Client: The residue that catches my eye on this site is a tryptophan, sitting in a loop just after a helix that carries a phenylalanine and a glutamate. The target is a ubiquitin-like protein from a group of bony fishes, and the binder is an antibody Fv. Here are the sequences.

Target: MTSQRDLDTVNLRLILVSGKTQDFTFSPNDSATDIARHVFENWPAGWEEESVSSPSILRLIFQGRFLHGNVTLGALKLPPGRTTVMHLVARETLPEPNSHGQRNREKTTESSCCLLL

Starting heavy and light chains: VH: EVQLLESGPGLVKPSQTLSLTCTVSGGSVSDGTYIWSWIRQHPGKGLEWIGYIYGSGSTNYNPSLKSRVAMSVDTSKNQFSLTLSSVTAADTAVYYCARGGRVYRFFGIWGQGTLVTVSS VL: DIQMTQSPSSLSASVGDRVTIACRASQSVRSRLNWYQQKPGKAPKLLIYAADWLRSGVPSRFSGSGSGTDFTLTISSVRPEDFATYFCQQDYSSVITFGQGTKVDIK

Predicted complex (target, then binder):
Amino acid sequence: MTSQRDLDTVNLRLILVSGKTQDFTFSPNDSATDIARHVFENWPAGWEEESVSSPSILRLIFQGRFLHGNVTLGALKLPPGRTTVMHLVARETLPEPNSHGQRNREKTTESSCCLLL
Amino acid sequence: EVQLLESGPGLVKPSQTLSLTCTVSGGSVSDGTYIWSWIRQHPGKGLEWIGYIYGSGSTNYNPSLKSRVAMSVDTSKNQFSLTLSSVTAADTAVYYCARGGRVYRFFGIWGQGTLVTVSS
Amino acid sequence: DIQMTQSPSSLSASVGDRVTIACRASQSVRSRLNWYQQKPGKAPKLLIYAADWLRSGVPSRFSGSGSGTDFTLTISSVRPEDFATYFCQQDYSSVITFGQGTKVDIK
């Protein structure tokens, strides 16, 4: 019996730059990386033109900010039972500091607050 | 929890038609996110893709089998099916049904497989 | 059809060994390359998609690399449950093809 399971789910509406939308259901334990993987694995019909080469290109924007890959939905303290809107964007539409990189043995020198504007 | 289960006869005589059905549970065969595929494996050998079908009934077949293959969807029973006509001993294999993505066609969900032997 | 060729066809390894398996496509499949594990009597199990992305629940000792025509599956430290046959598969073409398989046996 799990009649309280609806309180353990997070409903997201993902919006693409093109304006297309799709609703997904996740758990509070799902990270931004988990969401990107799930969306890639279950790429919606009608999103063919927006397809990407890998999940790593997909980024979530919530309240105007990129979510770091480790951020879980539970950490965002979202209202249960309500659909939360986020944007799903391809990373190649934004400047990427790591794109300059010699990535061999290079470590990120900043915490998770790297600015891309 | 999407699960797939193959059903059909395990023994078919040469020149007859092999018929298999895959029952989908925990999901809908008409979900436009996915393709529904048949893949076979000859004894001691690798995997051969037979074809896939969309929930709409549109199909895409392996060109080497296309003249003998037909696939269909029954949305009321939540099933998709394979027929392979004019079988020979070379069609003896384990037959799997599998679900893949419509756009990214990797197969994350497989049935357990069913052996079909073609023998007189 | 895009032909997928795996090498080696078989190999023997001891527990703890690093294992590498190659897959070569007859033409570029970009990153549309997937890897499966199959144990005797069982259906294949998807391990890696998009060349290098581990499916959820797959141990981190598995990794994939490559793009274009040349791809590699690596098991960094093989465990007893990893002795199986491995297949690559491309989904770049609408005509799906698999490699012939690489059997990894215990030494």
């Amino acid at each position: 019996m799990t009649s309280q399971r609806d309180l353990d789910t997070v409903n997201l509406r993902l919006i693409l730059v093109s304006g297309k939308t799709q609703d997904f259901t996740f758990s509070p334990n799902d990270s931004a990386t988990d969401i990107a993987r799930h969306v890639f694995e279950n790429w919606p019909a009608g999103w063919e033109e927006e397809s990407v080469s890998s999940p790593s290109i997909l980024r979530l924007i919530f309240q105007g900010r990129f979510l770091h890959g480790n951020v879980t939905l539970g950490a965002l303290k979202l209202p249960p039972g309500r659909t939360t809107v986020m944007h799903l964007v391809a990373r190649e539409t934004l400047p990427e500091p790591n794109s300059h990189g010699q990535r061999n043995r290079e470590k990120t020198t900043e915490s998770s607050c790297c600015l891309l504007l | 929890e999407v699960q797939l289960l193959e059903s059909g006869p395990g023994l078919v005589k040469p020149s007859q038609t092999l018929s298999l059905t895959c029952t989908v549970s925990g999901g809908s065969v008409s979900d436009g996110t996915y393709i529904w595929s048949w893949i076979r494996q000859h004894p001691g050998k690798g995997l051969e893709w037979i074809g896939y079908i969309y929930g709409s009934g549109s199909t895409n077949y392996n060109p080497s089998l296309k003249s003998r293959v037909a696939m269909s969807v029954d949305t009321s029973k939540n099933q998709f099916s394979l027929t392979l006509s004019s079988v020979t001993a070379a069609d003896t294999a384990v037959y799997y049904c599998a679900r893949g993505g419509r756009v990214y066609r990797f197969f994350g969900i497989w049935g357990q497989g069913t052996l079909v032997t073609v023998s007189s | 059809d895009i032909q997928m060729t795996q090498s080696p066809s078989s190999l023997s390894a001891s527990v703890g060994d690093r294992v590498t398996i190659a897959c070569r496509a007859s033409q570029s499949v970009r990153s549309r390359l997937n890897w499966y594990q199959q144990k005797p009597g069982k259906a294949p199990k998807l391990l890696i998609y998009a060349a290098d992305w581990l499916r959820s629940g797959v141990p981190s000792r598995f990794s994939g690399s490559g793009s274009g025509t040349d791809f590699t599956l690596t098991i960094s430290s093989v465990r007893p449950e990893d002795f199986a046959t491995y297949f690559c598969q491309q989904d770049y073409s609408s005509v799906i093809t698999f490699g012939q398989g690489t059997k990894v046996d215990i030494k």

Consultant: That tryptophan is the target's Trp43, and the helix residues are Phe40 and Glu41. I number each chain sequentially as shown. Both the complexes and the binding outcomes we discuss are computed predictions, not measurements.

In the starting model, heavy-chain Tyr104 covers Phe40 and Trp43, heavy-chain Phe106 lies against Phe40 and Glu41, and heavy-chain Arg102 forms a salt bridge with Glu48. Heavy-chain Tyr34 hydrogen-bonds to Asn42. From the other side, light-chain Tyr49 touches Phe40, Glu41 and Pro55 and hydrogen-bonds to Glu41, while light-chain Trp53 rests on Arg37, Pro55 and Ser56.

Client: Start with light-chain Tyr49, a framework residue next to CDR-L2. Would the Y49D variant be predicted to hurt the binder's grip on the target?

Consultant: Yes, it is predicted to weaken binding by a large margin, so the starting design remains the current lead. Tyr49 contacts target Phe40, Glu41 and Pro55 and hydrogen-bonds to Glu41. For the aspartate candidate, the model gives no placement reliable enough to read contacts from. A likely reason is that the mutation removes an aromatic ring and puts a negative charge near the acidic Glu41.

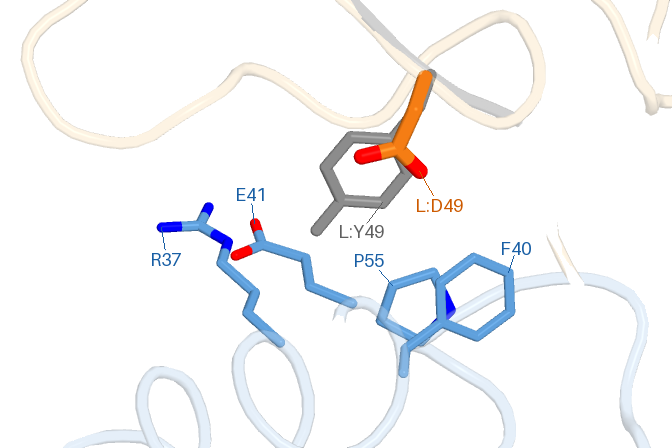
Light-chain Y49D laid onto the earlier design's pose, with the old side chain gray, the new one orange and target residues Arg37, Phe40, Glu41 and Pro55 blue. Here and below, any dashes link polar atoms that lie close in one sampled model; the description keeps to bonds found in a majority of the models.

Client: Next, CDR-H1. Relative to the current lead, would heavy-chain G32E be expected to raise or lower binding to the target?

Consultant: Raise it, most likely; the predicted gain is clear, and this candidate becomes the current lead. The contacts don't explain why. Gly32 only grazes target Ala45, and Glu32 does the same. Elsewhere, light-chain Ala50 even loses its contact with target Ser54. The mutation adds a negative charge at the edge of the site, but no new partner for it appears.

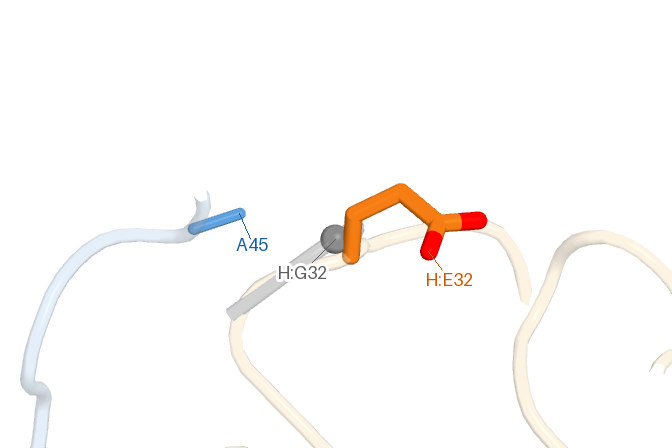
Heavy-chain G32E beside target residue Ala45.

Client: Now a pair on the light chain, S31G in CDR-L1 and Y49W in the framework. If I introduce both, is binding predicted to go down?

Consultant: Yes, it is predicted to drop a long way, and the current lead stays. Ser31 has only a marginal touch on target Ser53, whereas Tyr49 has its contacts with Phe40, Glu41 and Pro55 and its hydrogen bond to Glu41. The model cannot place this candidate dependably, so the new contacts are unknown. Tryptophan keeps an aromatic character but is bulkier than tyrosine, which may not suit the space. Because the mutations came together, neither can be blamed alone.

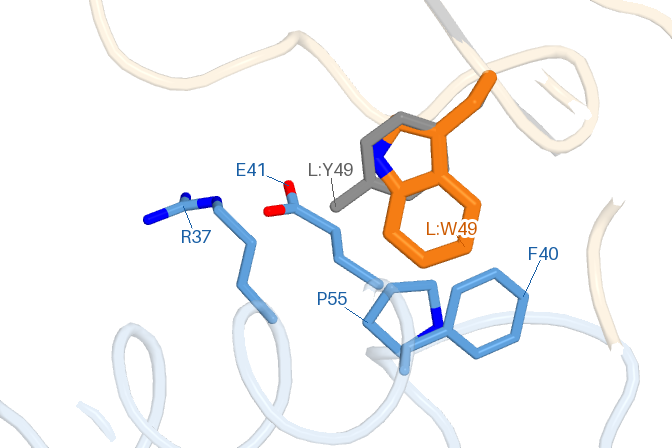
Light-chain Y49W laid onto the earlier design's pose, with target residues Arg37, Phe40, Glu41 and Pro55.

Client: Turning to CDR-H3, I'd welcome your opinion on whether heavy-chain V103I with F106M pushes the predicted affinity of the binder up or down.

Consultant: Down, and by a large predicted margin, so the current lead is unchanged. Val103 sits against target Trp43 and Glu48, and Phe106 against target Phe40 and Glu41. With both replaced, no trustworthy arrangement emerges. Methionine is greasy but lacks phenylalanine's ring, and that may matter beside Phe40. The pair doesn't show how much of the loss belongs to V103I.

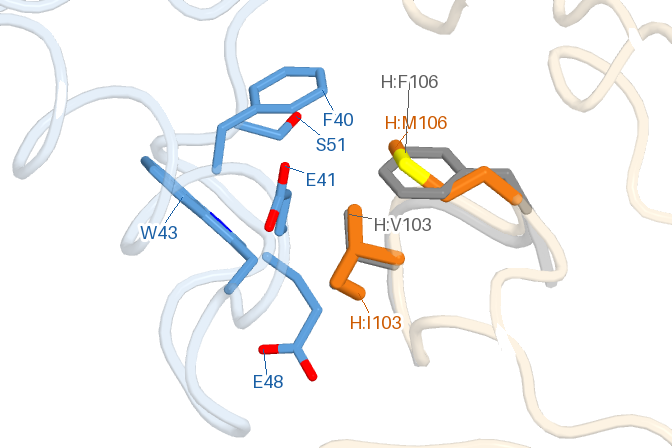
Heavy-chain V103I and F106M, with target residues Phe40, Glu41, Trp43, Glu48 and Ser51.

Client: I hope you don't mind my asking, but is heavy-chain Y34Q, in CDR-H1, expected to reduce how well the binder holds onto the target?

Consultant: Yes, the predicted hold is much reduced, and the mutation is not carried forward. Tyr34 hydrogen-bonds to target Asn42. Glutamine is also polar and could in principle hydrogen-bond, yet the candidate's pose is too uncertain to show whether it does. The inference is that polarity alone isn't enough here and that the tyrosine's ring contributes.

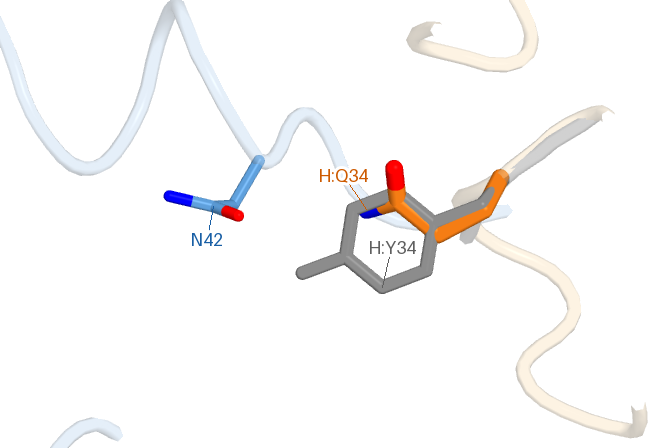
Heavy-chain Y34Q laid onto the earlier design's pose, with target residue Asn42.

Client: Back to CDR-H3, at the residue that meets Trp43. Would the heavy-chain Y104H variant be predicted to hurt the binder's grip?

Consultant: No, it is predicted to improve it, plainly, and His104 enters the current lead. Tyr104 lies against target Phe40, Trp43 and Ser51 and hydrogen-bonds to the backbone of Val52. His104 gives up Ser51 but keeps Phe40 and Trp43, and its side chain now hydrogen-bonds to the backbone of both Phe40 and Val52. Histidine is a smaller ring that is still aromatic and polar, which probably lets it serve both roles.

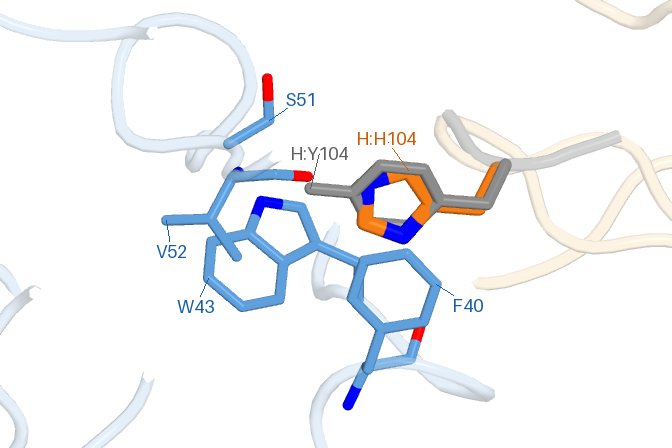
Heavy-chain Y104H, with target residues Phe40, Trp43, Ser51 and Val52.

Client: Consider heavy-chain R102M together with light-chain Y49D. Relative to the current lead, would the pair be expected to raise or lower binding?

Consultant: Lower it, most likely, and by a lot on the prediction; the current lead stands. Arg102 touches target Ala45 and forms the salt bridge with Glu48, while Tyr49 holds Phe40, Glu41 and Pro55. The model finds no dependable pose for the double candidate. Methionine is uncharged and cannot keep a salt bridge, which may contribute. But Y49D was already predicted to be very damaging by itself, so R102M's own share stays unknown.

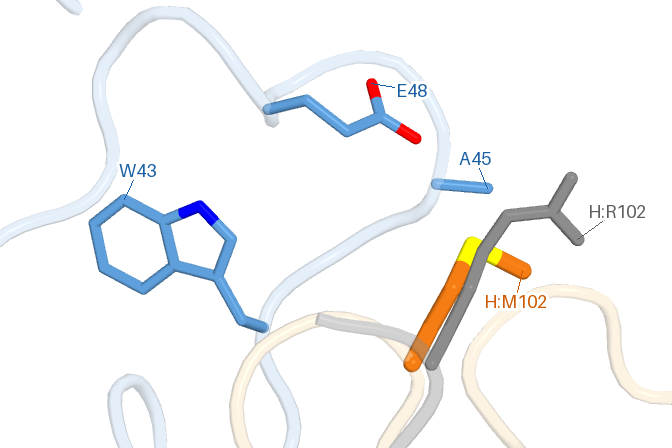
Heavy-chain R102M laid onto the earlier design's pose, with target residues Trp43, Ala45 and Glu48.

Client: In CDR-L2, if I introduce light-chain W53T, is binding predicted to go down?

Consultant: No, it is predicted to go up, by a clear step, and Thr53 joins the current lead. Before the change, Trp53 contacts target Pro55 and Ser56; Thr53 keeps Pro55 and lets Ser56 go. So the predicted gain comes with fewer contacts, not more. One plausible reading is that the large tryptophan was a poor fit at this edge and a small side chain sits more easily.

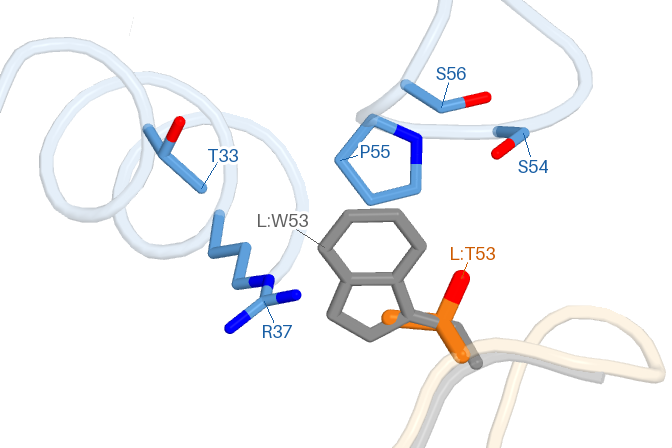
Light-chain W53T, with target residues Arg37, Ser54, Pro55 and Ser56 among those drawn.

Client: Another pair: G108I in CDR-H3 of the heavy chain and R55Y in CDR-L2 of the light chain. Up or down for predicted affinity?

Consultant: Up, the prediction says, and plainly so; both mutations go into the current lead. Neither Gly108 nor Arg55 has a lasting contact with the target. Afterwards, Ile108 and Tyr55 both rest against target Glu41. The extra contact from these two side chains may explain the gain, but nothing here separates one mutation's effect from the other's.

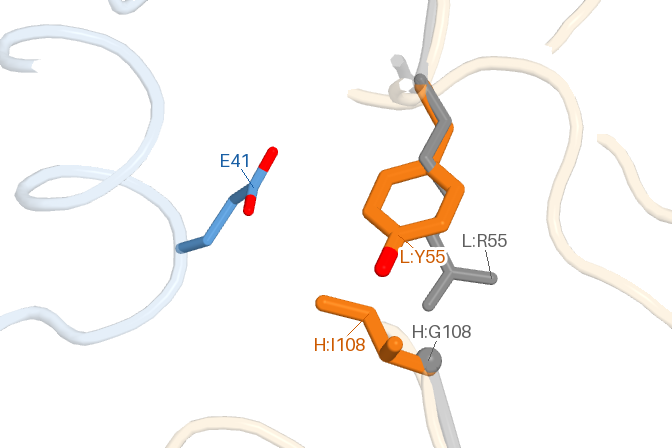
Heavy-chain G108I and light-chain R55Y around target residue Glu41.

Client: Is light-chain Y49L, combined with L54Y in CDR-L2, expected to reduce how well the binder holds on?

Consultant: Yes, the hold is predicted to be greatly reduced, so the pair is dropped. Leu49 still covers target Phe40 and Pro55 but loses Glu41, both the contact and the hydrogen bond. Leu54 has no steady target contact, and Tyr54 merely brushes Arg37. Heavy-chain His104 gains a hydrogen bond to the backbone of Val52, which evidently doesn't compensate. Leucine's side chain cannot hydrogen-bond, so the lost link to Glu41 is a reasonable suspect, though L54Y may also play a part.

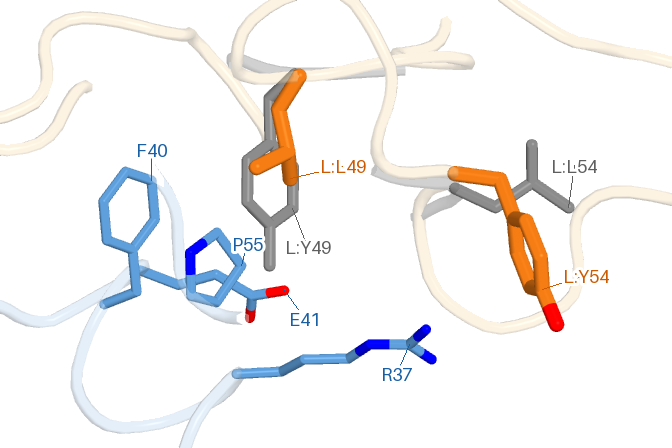
Light-chain Y49L and L54Y, with target residues Arg37, Phe40, Glu41 and Pro55.

Client: Back to heavy-chain Phe106, this time alone. Would F106V be predicted to hurt the grip?

Consultant: Yes, it is predicted to weaken binding severely, and the current lead keeps its phenylalanine. Phe106 lies on target Phe40 and Glu41; Val106 has no steady contact with either. Valine is hydrophobic too, but much smaller and without a ring, so it probably leaves that surface uncovered.

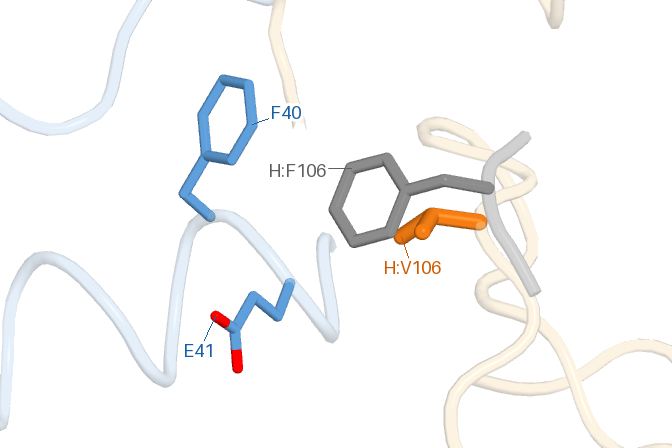
Heavy-chain F106V, with target residues Phe40 and Glu41.

Client: And a ring with a hydroxyl added? Relative to the current lead, is heavy-chain F106Y predicted to strengthen or weaken binding?

Consultant: Weaken it, most likely, again by a large predicted margin, so it isn't adopted. Tyr106 stays on target Phe40 but loses Glu41. Light-chain Tyr49 also loses its contact and its hydrogen bond with Glu41, while His104 gains one to the backbone of Val52. The added polar hydroxyl seems to disturb the shared grip on Glu41, so a ring by itself isn't sufficient at 106.

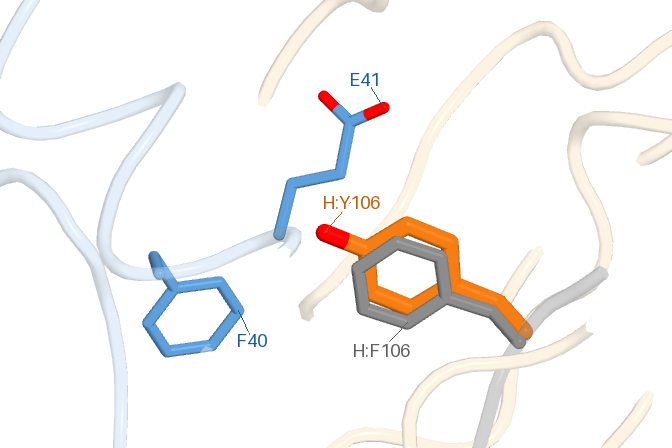
Heavy-chain F106Y, with target residues Phe40 and Glu41.

Client: If I introduce light-chain T53V, is binding predicted to go down?

Consultant: No, it is predicted to hold about steady; with no gain to bank, the current lead keeps Thr53. Both threonine and valine rest on target Pro55. They are similar in size, and the swap mainly costs a hydroxyl, which apparently contributes little here.

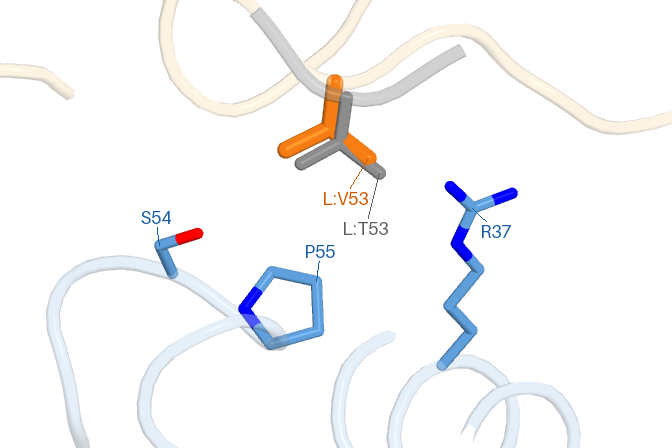
Light-chain T53V, with target residues Arg37, Ser54 and Pro55.

Client: Does heavy-chain F106D push the predicted affinity up or down?

Consultant: Down, by a large predicted margin, and the current lead is unchanged. Phe106's contacts with target Phe40 and Glu41 have no readable replacement, because the model doesn't settle on a dependable pose. Aspartate loses the hydrophobic ring and brings a negative charge towards Glu41, so a poor result is chemically unsurprising.

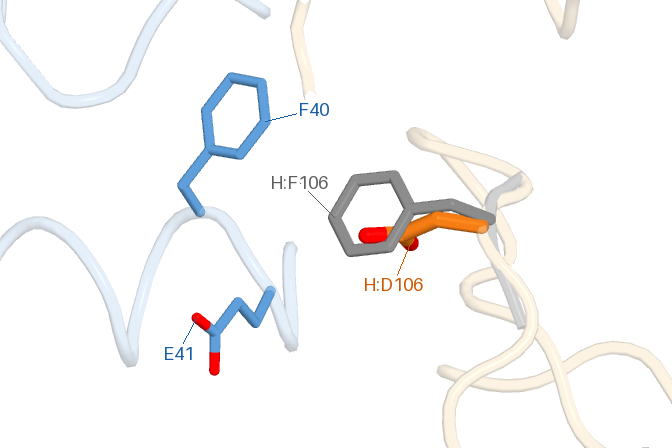
Heavy-chain F106D laid onto the earlier design's pose, with target residues Phe40 and Glu41.

Client: Then what about a positive charge facing Glu41? Is light-chain Y49R expected to reduce the hold?

Consultant: Yes, the predicted hold is much reduced, and Tyr49 stays in the current lead. Opposite charges should attract, yet no reliable pose appears, so the contacts can't say what goes wrong. The inference is that charge attraction doesn't replace what tyrosine provides against Phe40, Glu41 and Pro55.

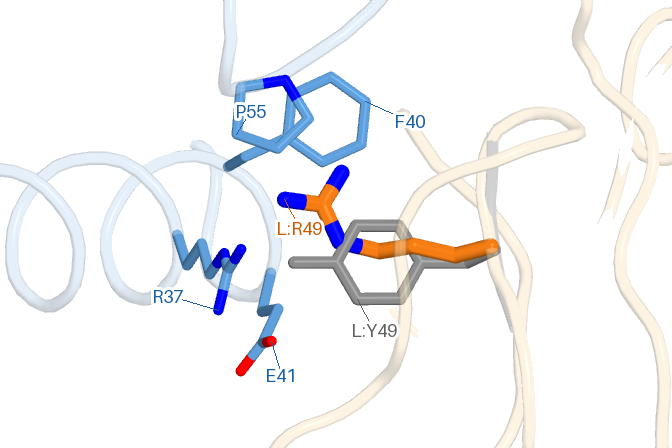
Light-chain Y49R laid onto the earlier design's pose, with target residues Arg37, Phe40, Glu41 and Pro55.

Client: Histidine is aromatic and polar. Would light-chain Y49H be predicted to hurt the grip?

Consultant: Yes, it is predicted to weaken binding greatly, and the current lead stays as it was. His49 keeps target Phe40 and Pro55 but loses both the contact and the hydrogen bond with Glu41. His104 again gains a hydrogen bond to the backbone of Val52, without rescuing the candidate. Histidine is smaller than tyrosine and may simply fall short of Glu41.

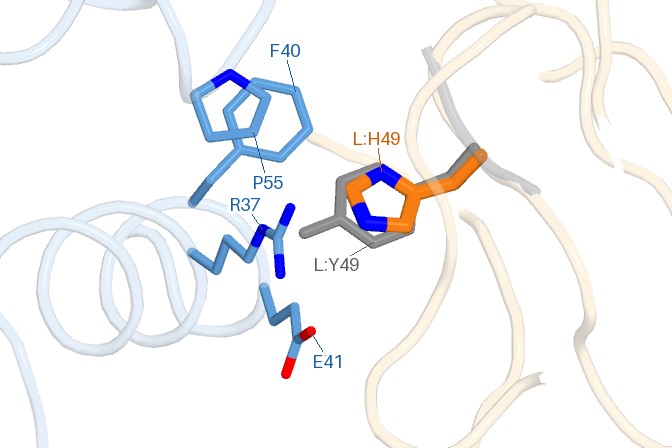
Light-chain Y49H, with target residues Arg37, Phe40, Glu41 and Pro55.

Client: So where does that leave the design?

Consultant: The overall best carries heavy-chain G32E, Y104H and G108I with light-chain W53T and R55Y. It is predicted to bind far better than the start.

Final heavy and light chains: VH: EVQLLESGPGLVKPSQTLSLTCTVSGGSVSDETYIWSWIRQHPGKGLEWIGYIYGSGSTNYNPSLKSRVAMSVDTSKNQFSLTLSSVTAADTAVYYCARGGRVHRFFIIWGQGTLVTVSS VL: DIQMTQSPSSLSASVGDRVTIACRASQSVRSRLNWYQQKPGKAPKLLIYAADTLYSGVPSRFSGSGSGTDFTLTISSVRPEDFATYFCQQDYSSVITFGQGTKVDIK

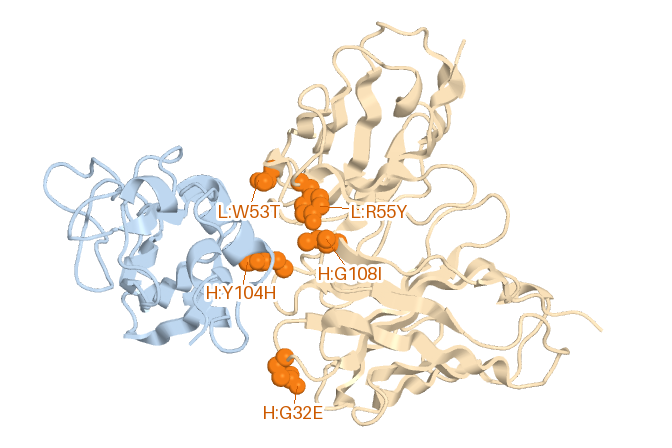
The whole final complex, with the target pale blue, the binder pale orange and the side chains that differ from the start shown as orange spheres.

Client: What does this target want from a binder, then?

Consultant: The predictions favor a firm grip on Phe40 and Glu41 from both chains. At light-chain 49, keep tyrosine: every candidate that replaced it was predicted to fare much worse, and where contacts were readable, Glu41 was what went missing. At heavy-chain 106, keep phenylalanine; smaller, acidic and hydroxyl-bearing replacements all did badly alone, and methionine did in a pair.

At heavy-chain 104, facing Phe40 and Trp43, an aromatic side chain that can also hydrogen-bond to the target's backbone suits, with histidine favored over tyrosine. Tyrosine at heavy-chain 34, by Asn42, is worth keeping, on the evidence of one substitution. Arg102's salt bridge with Glu48 looks sensible to preserve, but it was never tested alone; nor was Val103, beside Trp43.

At light-chain 53, over Pro55, something small is enough, and threonine and valine look interchangeable. Isoleucine at heavy-chain 108 and tyrosine at light-chain 55 are favored as a pair, perhaps for their added contact with Glu41. Glutamate at heavy-chain 32 is favored too, for reasons the contacts leave open.

Above all, the predictions favor not trading away Glu41: an extra hydrogen bond to Val52 never made up for losing it.